The target is 8-oxo-dGTP diphosphatase from Synergistota.

Target sequence: MSERKKVTAAVIFKNGKVLVAQRSPESSLPNKWEFPGGKMEENETPEDCLKREIQEELNIDIKVKEYLCSSFFDYNHISIELMAYTCEWQSGKLKNNEHQALSWLNPEELRGLDMAPADWPIVEFILKS

Starting binder: MVEELIKLLHFLIQKSPEAKERFGGGPIDDYRTAAERMREAGHSEERIILFLETLIEAARELQ

Predicted complex (target, then binder):
């Protein structure tokens, strides 16, 4: 079976809005919007990965709830699975440690955002439920 | 029906260079594994079907 790199995405809800983050101009997909998250480390569960990445990037603690779906793509000869989970903000003070910008949007507003290609199927899954 | 949609999606992706670029050129087992994970997480067959149909629609637009 070919090696597939697993990456997580947190769909964080607060007061009916969802958090999205804009990638920096220096990144590989400059200025695209995404759900925050990151690459899983060896022996890490998706839930532990999400908690670690969100604490690092946003300075908050989350409860990981429901696995939603996966988006697949190839990049630099590596097959990637982006695993999306719904999450709830539990505690902490939101701080932008990694991204160019953060935004809280009504779900319907997500379609108007310049989302990274891998994140688009997650948006559609949320909206077509 | 889920398996039938997975086969159709994979076929559409493999048929088009643009679709491969958009969705990755991975093996059909990627979607089978993802669908099983959705079932294990408690998603209904109906919701899994809707997700796959959304991807199929997008793949068709890239033909």
């Amino acid at each position: 079976m070919s090696e597939r790199k697993k990456v997580t995405a947190a769909v964080i809800f607060k007061n009916g809005k969802v958090l999205v983050a804009q990638r920096s101009p220096e990144s590989s997909l400059p200025n695209k919007w995404e759900f925050p998250g990151g690459k899983m480390e060896e022996n890490e569960t998706p839930e532990d990965c999400l908690k670690r990445e969100i604490q690092e990037e946003l300075n908050i603690d989350i409860k990981v709830k429901e696995y939603l779906c996966s988006s697949f793509f190839d990049y630099n000869h590596i097959s990637i699975e982006l695993m999306a989970y719904t999450c709830e903000w539990q505690s902490g003070k939101l701080k932008n440690n990694e991204h160019q910008a953060l935004s809280w949007l009504n779900p319907e507003e997500l379609r108007g955002l310049d989302m990274a290609p891998a994140d688009w199927p997650i948006v559609e899954f949320i909206l077509k439920s | 029906m889920v398996e039938e949609l997975i086969k159709l999606l994979h076929f559409l992706i493999q048929k088009s260079p643009e679709a491969k670029e958009r969705f990755g050129g991975g093996p059909i087992d990627d979607y089978r594994t993802a669908a099983e994970r959705m079932r294990e997480a408690g998603h209904s067959e109906e919701r899994i079907i809707l997700f796959l149909e959304t991807l199929i629609e997008a793949a068709r637009e890239l033909q």

All structures and binding effects here are computed, not measured, and experiments could show otherwise.

## Round 1: Tyr31Met/Leu55Met

The binder's Tyr31, in helix 3, rests against target Phe72, and its Leu55, in helix 4, against target Pro121. With Tyr31Met/Leu55Met applied, predicted binding is reduced, so the starting design remains the parent. Both methionines keep the same partners. Their flexible chains may fit these ring surfaces less snugly, though either mutation could be responsible.

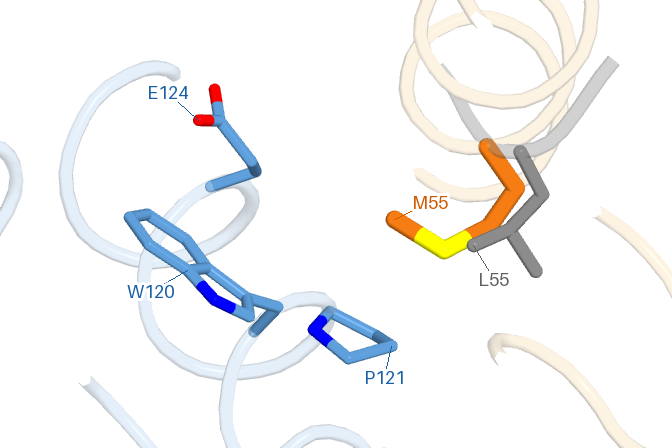
Leu55Met beside target Trp120, Pro121 and Glu124, with the old side chain gray, the new one orange and target residues blue. Each close-up shows one of several predicted models, with close polar atoms joined by dashes; a bond that most other predictions lack is treated as absent in the text.

## Round 2: Gly26Ala

Gly26, in the binder loop between helices 2 and 3, only grazes target Arg4. If Gly26Ala is made, the binder is expected to bind worse, and the parent stays. Alanine brushes target Arg4 and Phe72, while two hydrogen bonds disappear: binder Gly25 to target Asp74, and binder His43 to the backbone of target Leu68. In this parent, the methyl group may shift the loop without earning a firm contact.

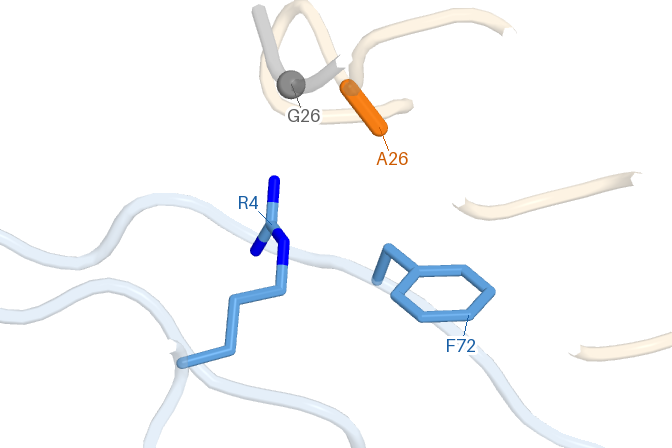
Gly26Ala with target Arg4 and Phe72.

## Round 3: Asp30Val/Arg47Val

Binder Asp30, in helix 3, forms a salt bridge with target Arg4 and touches Phe72. Binder Arg47, in helix 4, pairs with target Glu66, lies against Phe125 and hydrogen-bonds to Ser129. In our computational screen, Asp30Val/Arg47Val is predicted to weaken binding and is dropped. Val30 still meets target Phe72, but Val47 hardly reaches Phe125. The lost polar contacts are a plausible cost, since valine can replace none of them.

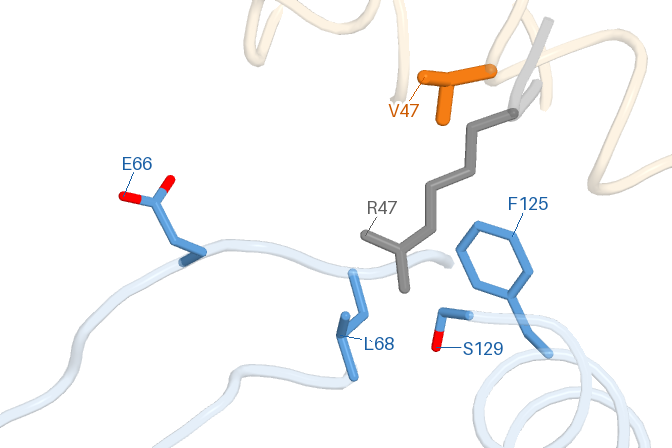
Arg47Val with target Glu66, Leu68, Phe125 and Ser129.

## Round 4: Ala34Leu

Binder Ala34, in helix 3, sits against target Phe72. Ala34Leu on the target: a probable wash in the model, leaving the parent unchanged. Leucine extends to target Tyr67, Cys69 and Ser70 as well, but binder Met38 loses touch with Tyr67. There is room for leucine, though it may merely trade one contact for another.

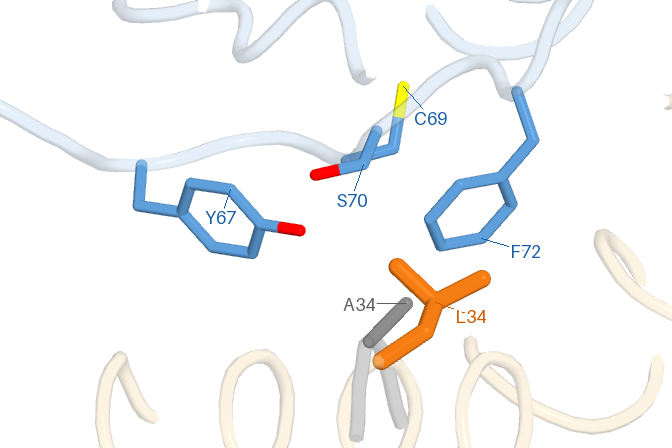
Ala34Leu with target Tyr67, Cys69, Ser70 and Phe72.

## Round 5: Phe23Tyr/Thr54Ile

Binder Phe23, in helix 2, skims target Phe72 and Phe73. Binder Thr54, in helix 4, contacts target Glu124 and Lys128, hydrogen-bonding to the lysine. The Phe23Tyr/Thr54Ile substitution enhances predicted affinity and becomes the parent.

Tyr23 makes only glancing contacts. Ile54 gives up the hydrogen bond but adds target Pro121 and Phe125, and binder Leu50 and Phe51 also gain contacts. A nonpolar side chain plausibly suits this face of the target helix, although neither mutation is tested alone.

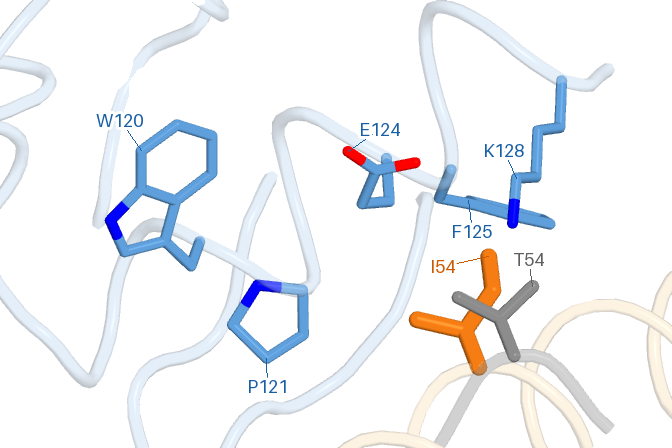
Thr54Ile with target Trp120, Pro121, Glu124, Phe125 and Lys128.

## Round 6: Ala34Leu/Arg47Ala

Binder Ala34 touches target Phe72, while binder Arg47 engages target Glu66, Phe125 and Ser129. For Ala34Leu/Arg47Ala, predicted binding is far lower, and the pair is discarded. The model cannot place the binder reliably. Leu34 was tolerated in round 4, which casts suspicion on shortening Arg47, but the parent has changed since then.

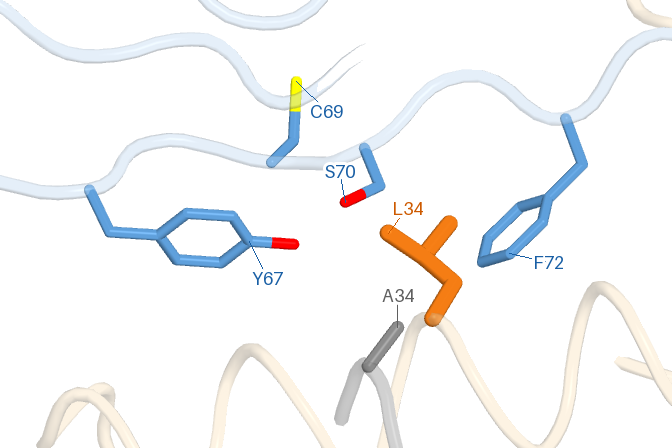
Ala34Leu with target Tyr67, Cys69, Ser70 and Phe72.

## Round 7: His43Arg

His43, in the binder loop between helices 3 and 4, touches target Glu66 and hydrogen-bonds to the backbone of Tyr67 and Leu68. With His43Arg applied, modelled binding is greatly reduced, and the parent stands. No dependable pose emerges. Although arginine complements the nearby glutamate in charge, it probably cannot reproduce the compact ring's hydrogen-bond geometry along the target strand.

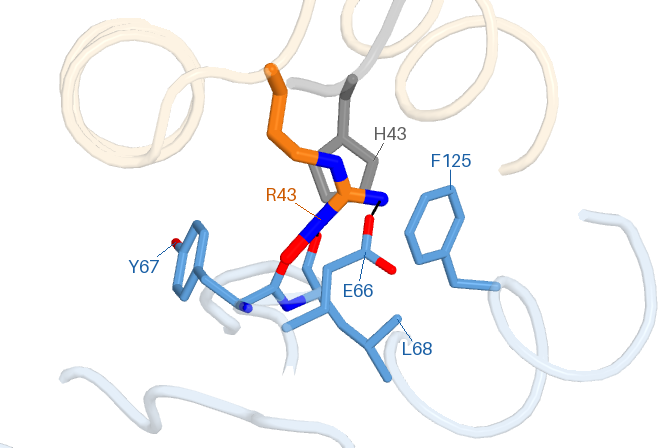
His43Arg with target Glu66, Tyr67, Leu68 and Phe125.

## Round 8: Ala59Val

Binder Ala59, late in helix 4, has no lasting contact with the target. If Ala59Val is made, the binder is predicted to bind better, and this becomes the parent. Valine also stays clear of the target, yet backbone hydrogen bonds appear from binder Glu21 to target Asp74 and from binder Gly24 to target Phe72. Altered packing within the binder might reposition that segment, but the contacts do not establish a cause.

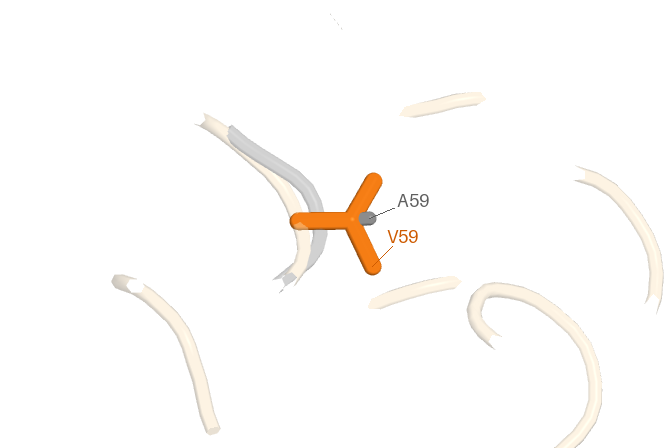
Ala59Val, with no target residue near enough to be drawn.

## Round 9: Asp30Glu

Binder Asp30 pairs with target Arg4 and leans on Phe72. In our computational screen, Asp30Glu is predicted to weaken binding, so aspartate stays. Glutamate keeps both partners, but backbone hydrogen bonds to target Phe72 and Asp74 from binder Glu21, Gly24 and Gly25 give way to a different set. The extra methylene may change the spacing to the strand, so conserving charge seems insufficient.

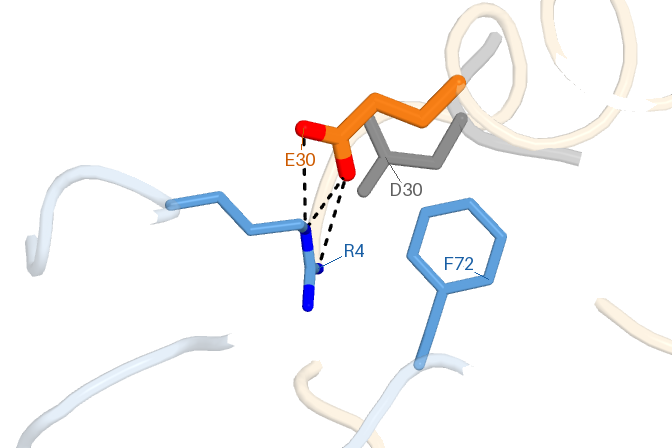
Asp30Glu with target Arg4 and Phe72.

## Round 10: Ala34Tyr/Arg37Glu

Binder Ala34 faces target Phe72. A helical turn away, binder Arg37 lies across target Tyr67 and Met83 and forms a salt bridge with Glu81, close to the like-charged Lys6. Ala34Tyr/Arg37Glu on the target: a probable severe impairment in the model, and the parent is kept. The pose becomes uncertain. Glutamate could repel target Glu81 despite suiting Lys6, and tyrosine may be too bulky.

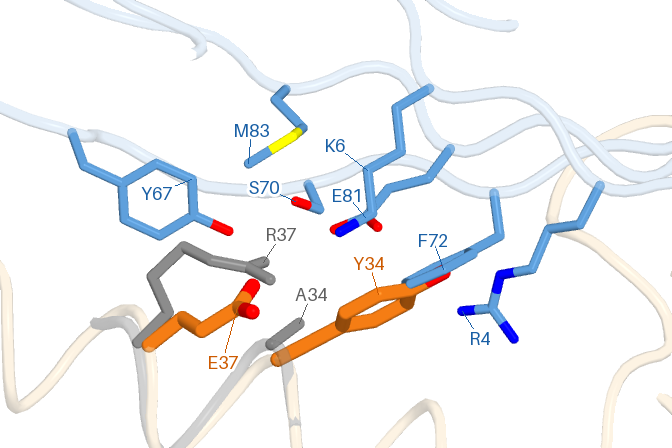
Ala34Tyr/Arg37Glu laid onto the parent's pose, with target Lys6, Tyr67, Phe72, Glu81 and Met83.

## Round 11: Gly25Arg/Arg37Leu

The backbone of binder Gly25, in the loop, hydrogen-bonds to target Asp74, while binder Arg37 meets target Tyr67, Glu81 and Met83. The Gly25Arg/Arg37Leu substitution sharply reduces predicted affinity and is not kept. Arg25 gains a salt bridge with target Asp74 and a hydrogen bond to His77, but Leu37 retains only Tyr67. The new bonds apparently cannot offset losing the Arg37 salt bridge, the glycine's flexibility, or both.

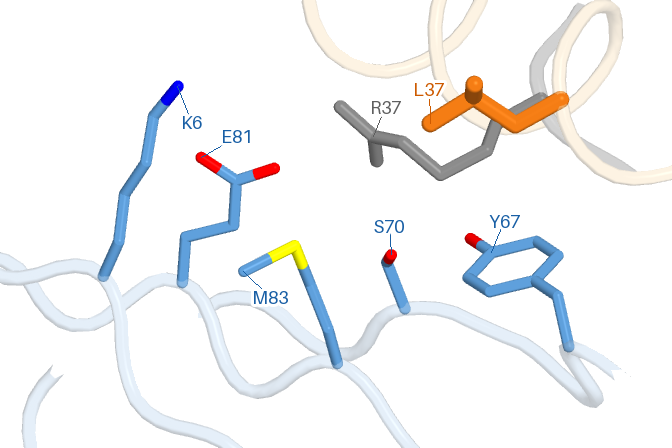
Arg37Leu with target Lys6, Tyr67, Ser70, Glu81 and Met83.

## Round 12: Met38Gly/Arg47Met

Binder Met38, in helix 3, spans target Tyr67 and Phe125, and binder Arg47 reaches target Glu66, Phe125 and Ser129. For Met38Gly/Arg47Met, computed binding is much lower, so the parent remains. The model settles on no reliable arrangement. Glycine removes a hydrophobic contact and tends to destabilize helices, while methionine lacks arginine's charged tip. Either could account for the drop.

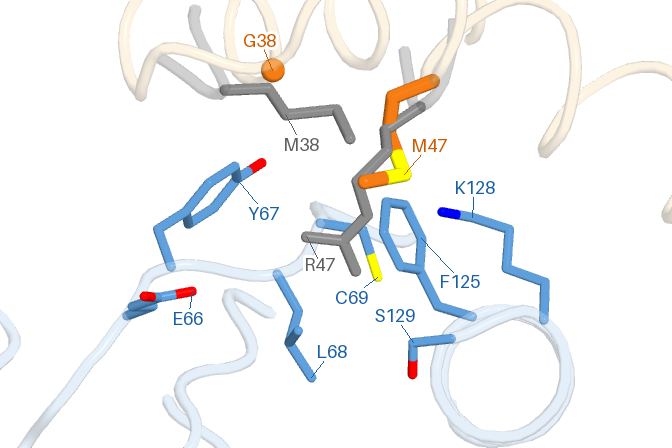
Met38Gly/Arg47Met with target Glu66, Tyr67, Phe125 and Ser129.

## Round 13: Ile54Met

Binder Ile54 lies against target Glu124, Phe125 and Lys128. With Ile54Met applied, predicted binding is roughly maintained, and isoleucine stays. Methionine contacts target Pro121, Glu124 and Lys128 but not Phe125, suggesting that this site accepts more than one nonpolar shape. The salt bridge from binder Arg47 to target Glu66 also disappears, with no evident net cost.

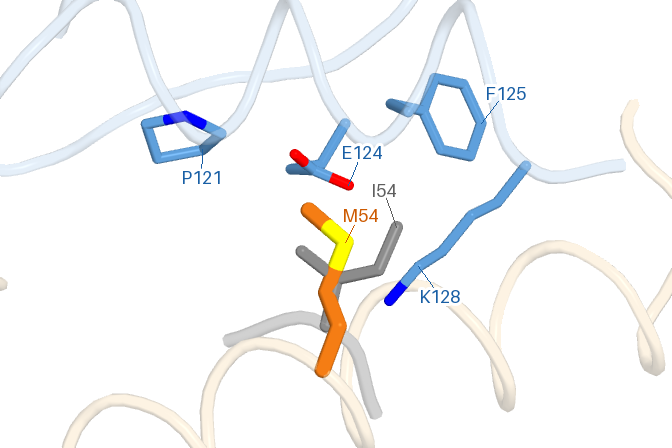
Ile54Met with target Pro121, Glu124, Phe125 and Lys128.

## Round 14: Gly24Trp

Gly24, in the binder loop, makes a backbone hydrogen bond with target Phe72. If Gly24Trp is made, the binder is expected to bind far worse, and the parent is retained. Tryptophan touches and hydrogen-bonds to target Ser2 and Asp74, while the bond to Phe72 and those from binder Glu21 and Gly25 to Asp74 vanish. The loop may depend on glycine's small size or backbone freedom.

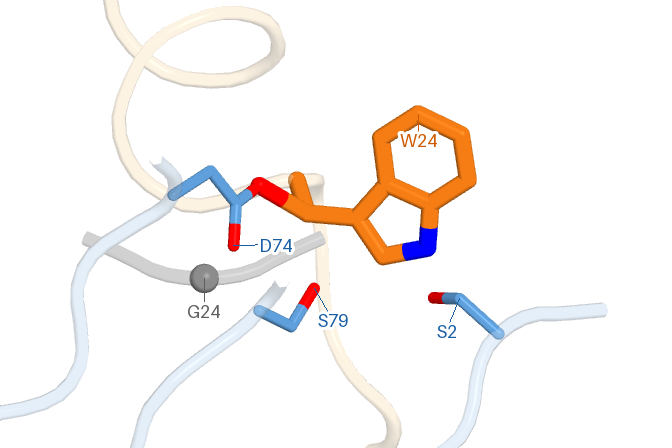
Gly24Trp with target Ser2, Asp74 and Ser79, the parent binder laid onto the new pose.

## Round 15: Arg37Trp/His43Lys

Binder Arg37 contacts target Tyr67, Glu81 and Met83. Binder His43 bonds to the backbone of target Tyr67 and Leu68 and touches Glu66 and Phe125. In our computational screen, Arg37Trp/His43Lys is predicted to weaken binding severely and is set aside. No trustworthy pose results. Tryptophan cannot form the salt bridge and lysine lacks histidine's ring, which might be damaging enough alone, given round 7.

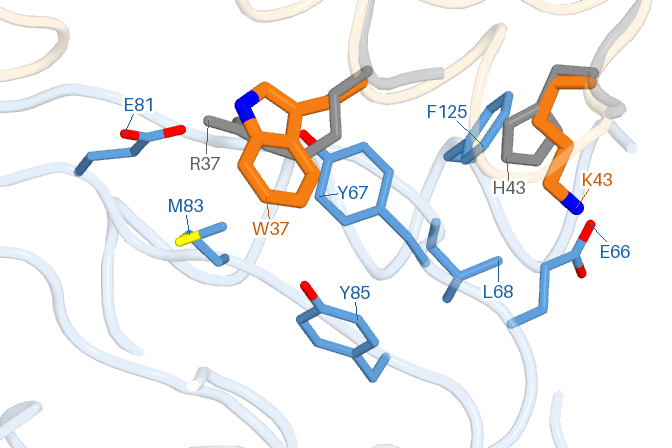
Arg37Trp/His43Lys laid onto the parent's pose, with target Glu66, Tyr67, Leu68, Glu81, Met83 and Phe125.

## Round 16: His43Phe

Binder His43 sits by target Glu66 and Phe125, hydrogen-bonded to the Tyr67 and Leu68 backbone. His43Phe on the target: a probable major impairment in the model, so histidine remains. The binder's placement is unresolved. Phenylalanine offers a ring without hydrogen-bonding atoms, whereas arginine offered donors in a different shape, so the site seems to need both histidine's shape and its polarity.

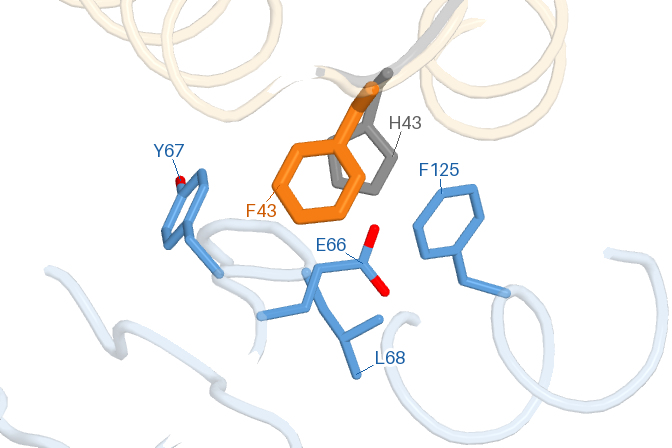
His43Phe laid onto the parent's pose, with target Glu66, Tyr67, Leu68 and Phe125.

## Round 17: Arg22Leu

Binder Arg22, in helix 2, touches target Pro117. The Arg22Leu substitution is about neutral for predicted affinity, and the parent is unchanged. Leucine preserves the contact, which suggests that the carbon chain matters more here than the charge.

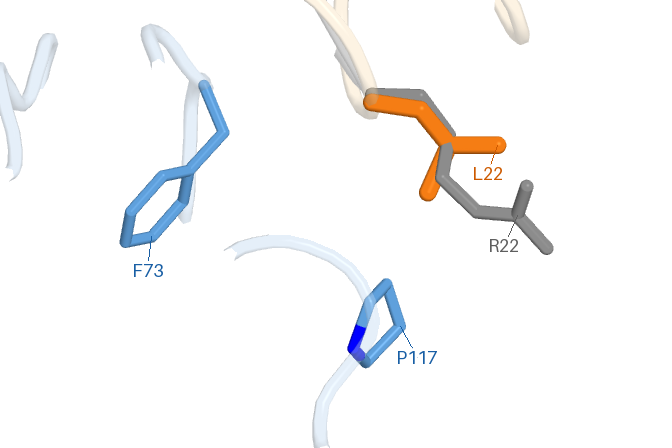
Arg22Leu with target Phe73 and Pro117.

## Round 18: Tyr31Leu/Arg47Lys

Binder Tyr31 rests on target Phe72, and binder Arg47 engages target Glu66, Phe125 and Ser129. For Tyr31Leu/Arg47Lys, predicted binding is far lower, and neither is adopted. Leu31 has no stable target contact, Lys47 keeps only Phe125, and the backbone bonds from binder Glu21, Gly24 and Gly25 are lost. The reach of the aromatic ring, arginine's broad hydrogen-bonding tip, or both may matter.

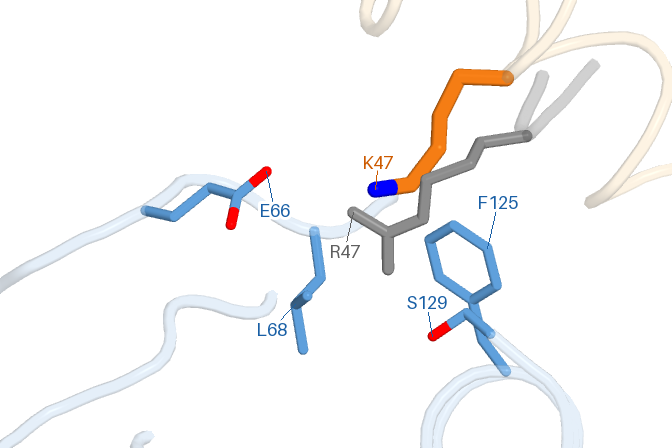
Arg47Lys with target Glu66, Leu68, Phe125 and Ser129.

## Round 19: Gly26Ala

In the current parent, binder Gly26 makes no persistent target contact. With Gly26Ala applied, predicted binding is enhanced, and the mutation is carried forward. Alanine now settles against target Phe72. Binder Arg22 and Tyr23 gain target Phe73, and Arg22 replaces binder Glu21 in backbone bonding to target Asp74. The bond from binder Gly24 to target Phe72 and the salt bridge from binder Arg47 to target Glu66 are lost.

The same mutation scored worse in round 2. The intervening mutations may have positioned the loop so that the methyl group can make a useful contact.

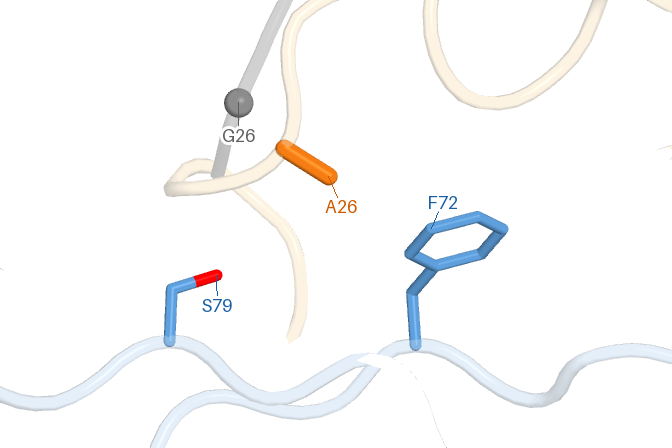
Gly26Ala with target Phe72 and Ser79.

## What the predictions favor

The best design combines Phe23Tyr, Gly26Ala, Thr54Ile and Ala59Val. Its predicted binding is far better than the starting binder's, and its interface is modelled with confidence.

Final binder: MVEELIKLLHFLIQKSPEAKERYGGAPIDDYRTAAERMREAGHSEERIILFLEILIEAVRELQ

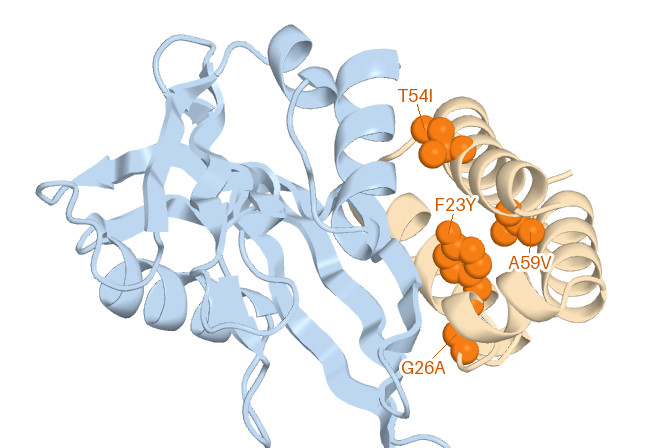
The final complex, with the target pale blue, the binder pale orange and side chains that differ from the start as orange spheres.

The predictions favor a hydrophobic center flanked by well-placed polar groups. Binder Met38, Leu50, Phe51, Ile54 and Leu55 cover the patch around target Tyr67, Pro121 and Phe125, with methionine also acceptable at 54. Binder Ala26, Asp30, Tyr31 and Ala34 surround target Phe72. Away from the interface, valine is preferred to alanine at binder position 59.

The clearest polar requirement is binder His43, bonded to the backbone of target Tyr67 and Leu68. Binder Asp30 suits target Arg4 better than glutamate does. Binder Arg37, facing target Glu81, and Arg47, facing target Phe125 and Ser129, are worth keeping: every replacement fares worse, though always alongside another mutation. The latter's salt bridge to target Glu66 appears dispensable.

The binder loop near target Asp74 favors small residues, with glycine at 24 and probably 25, and alanine at 26 once the other changes are present. The predictions argue against bulk in that loop, replacing His43, and assuming that a like charge or additional contacts will preserve the fit.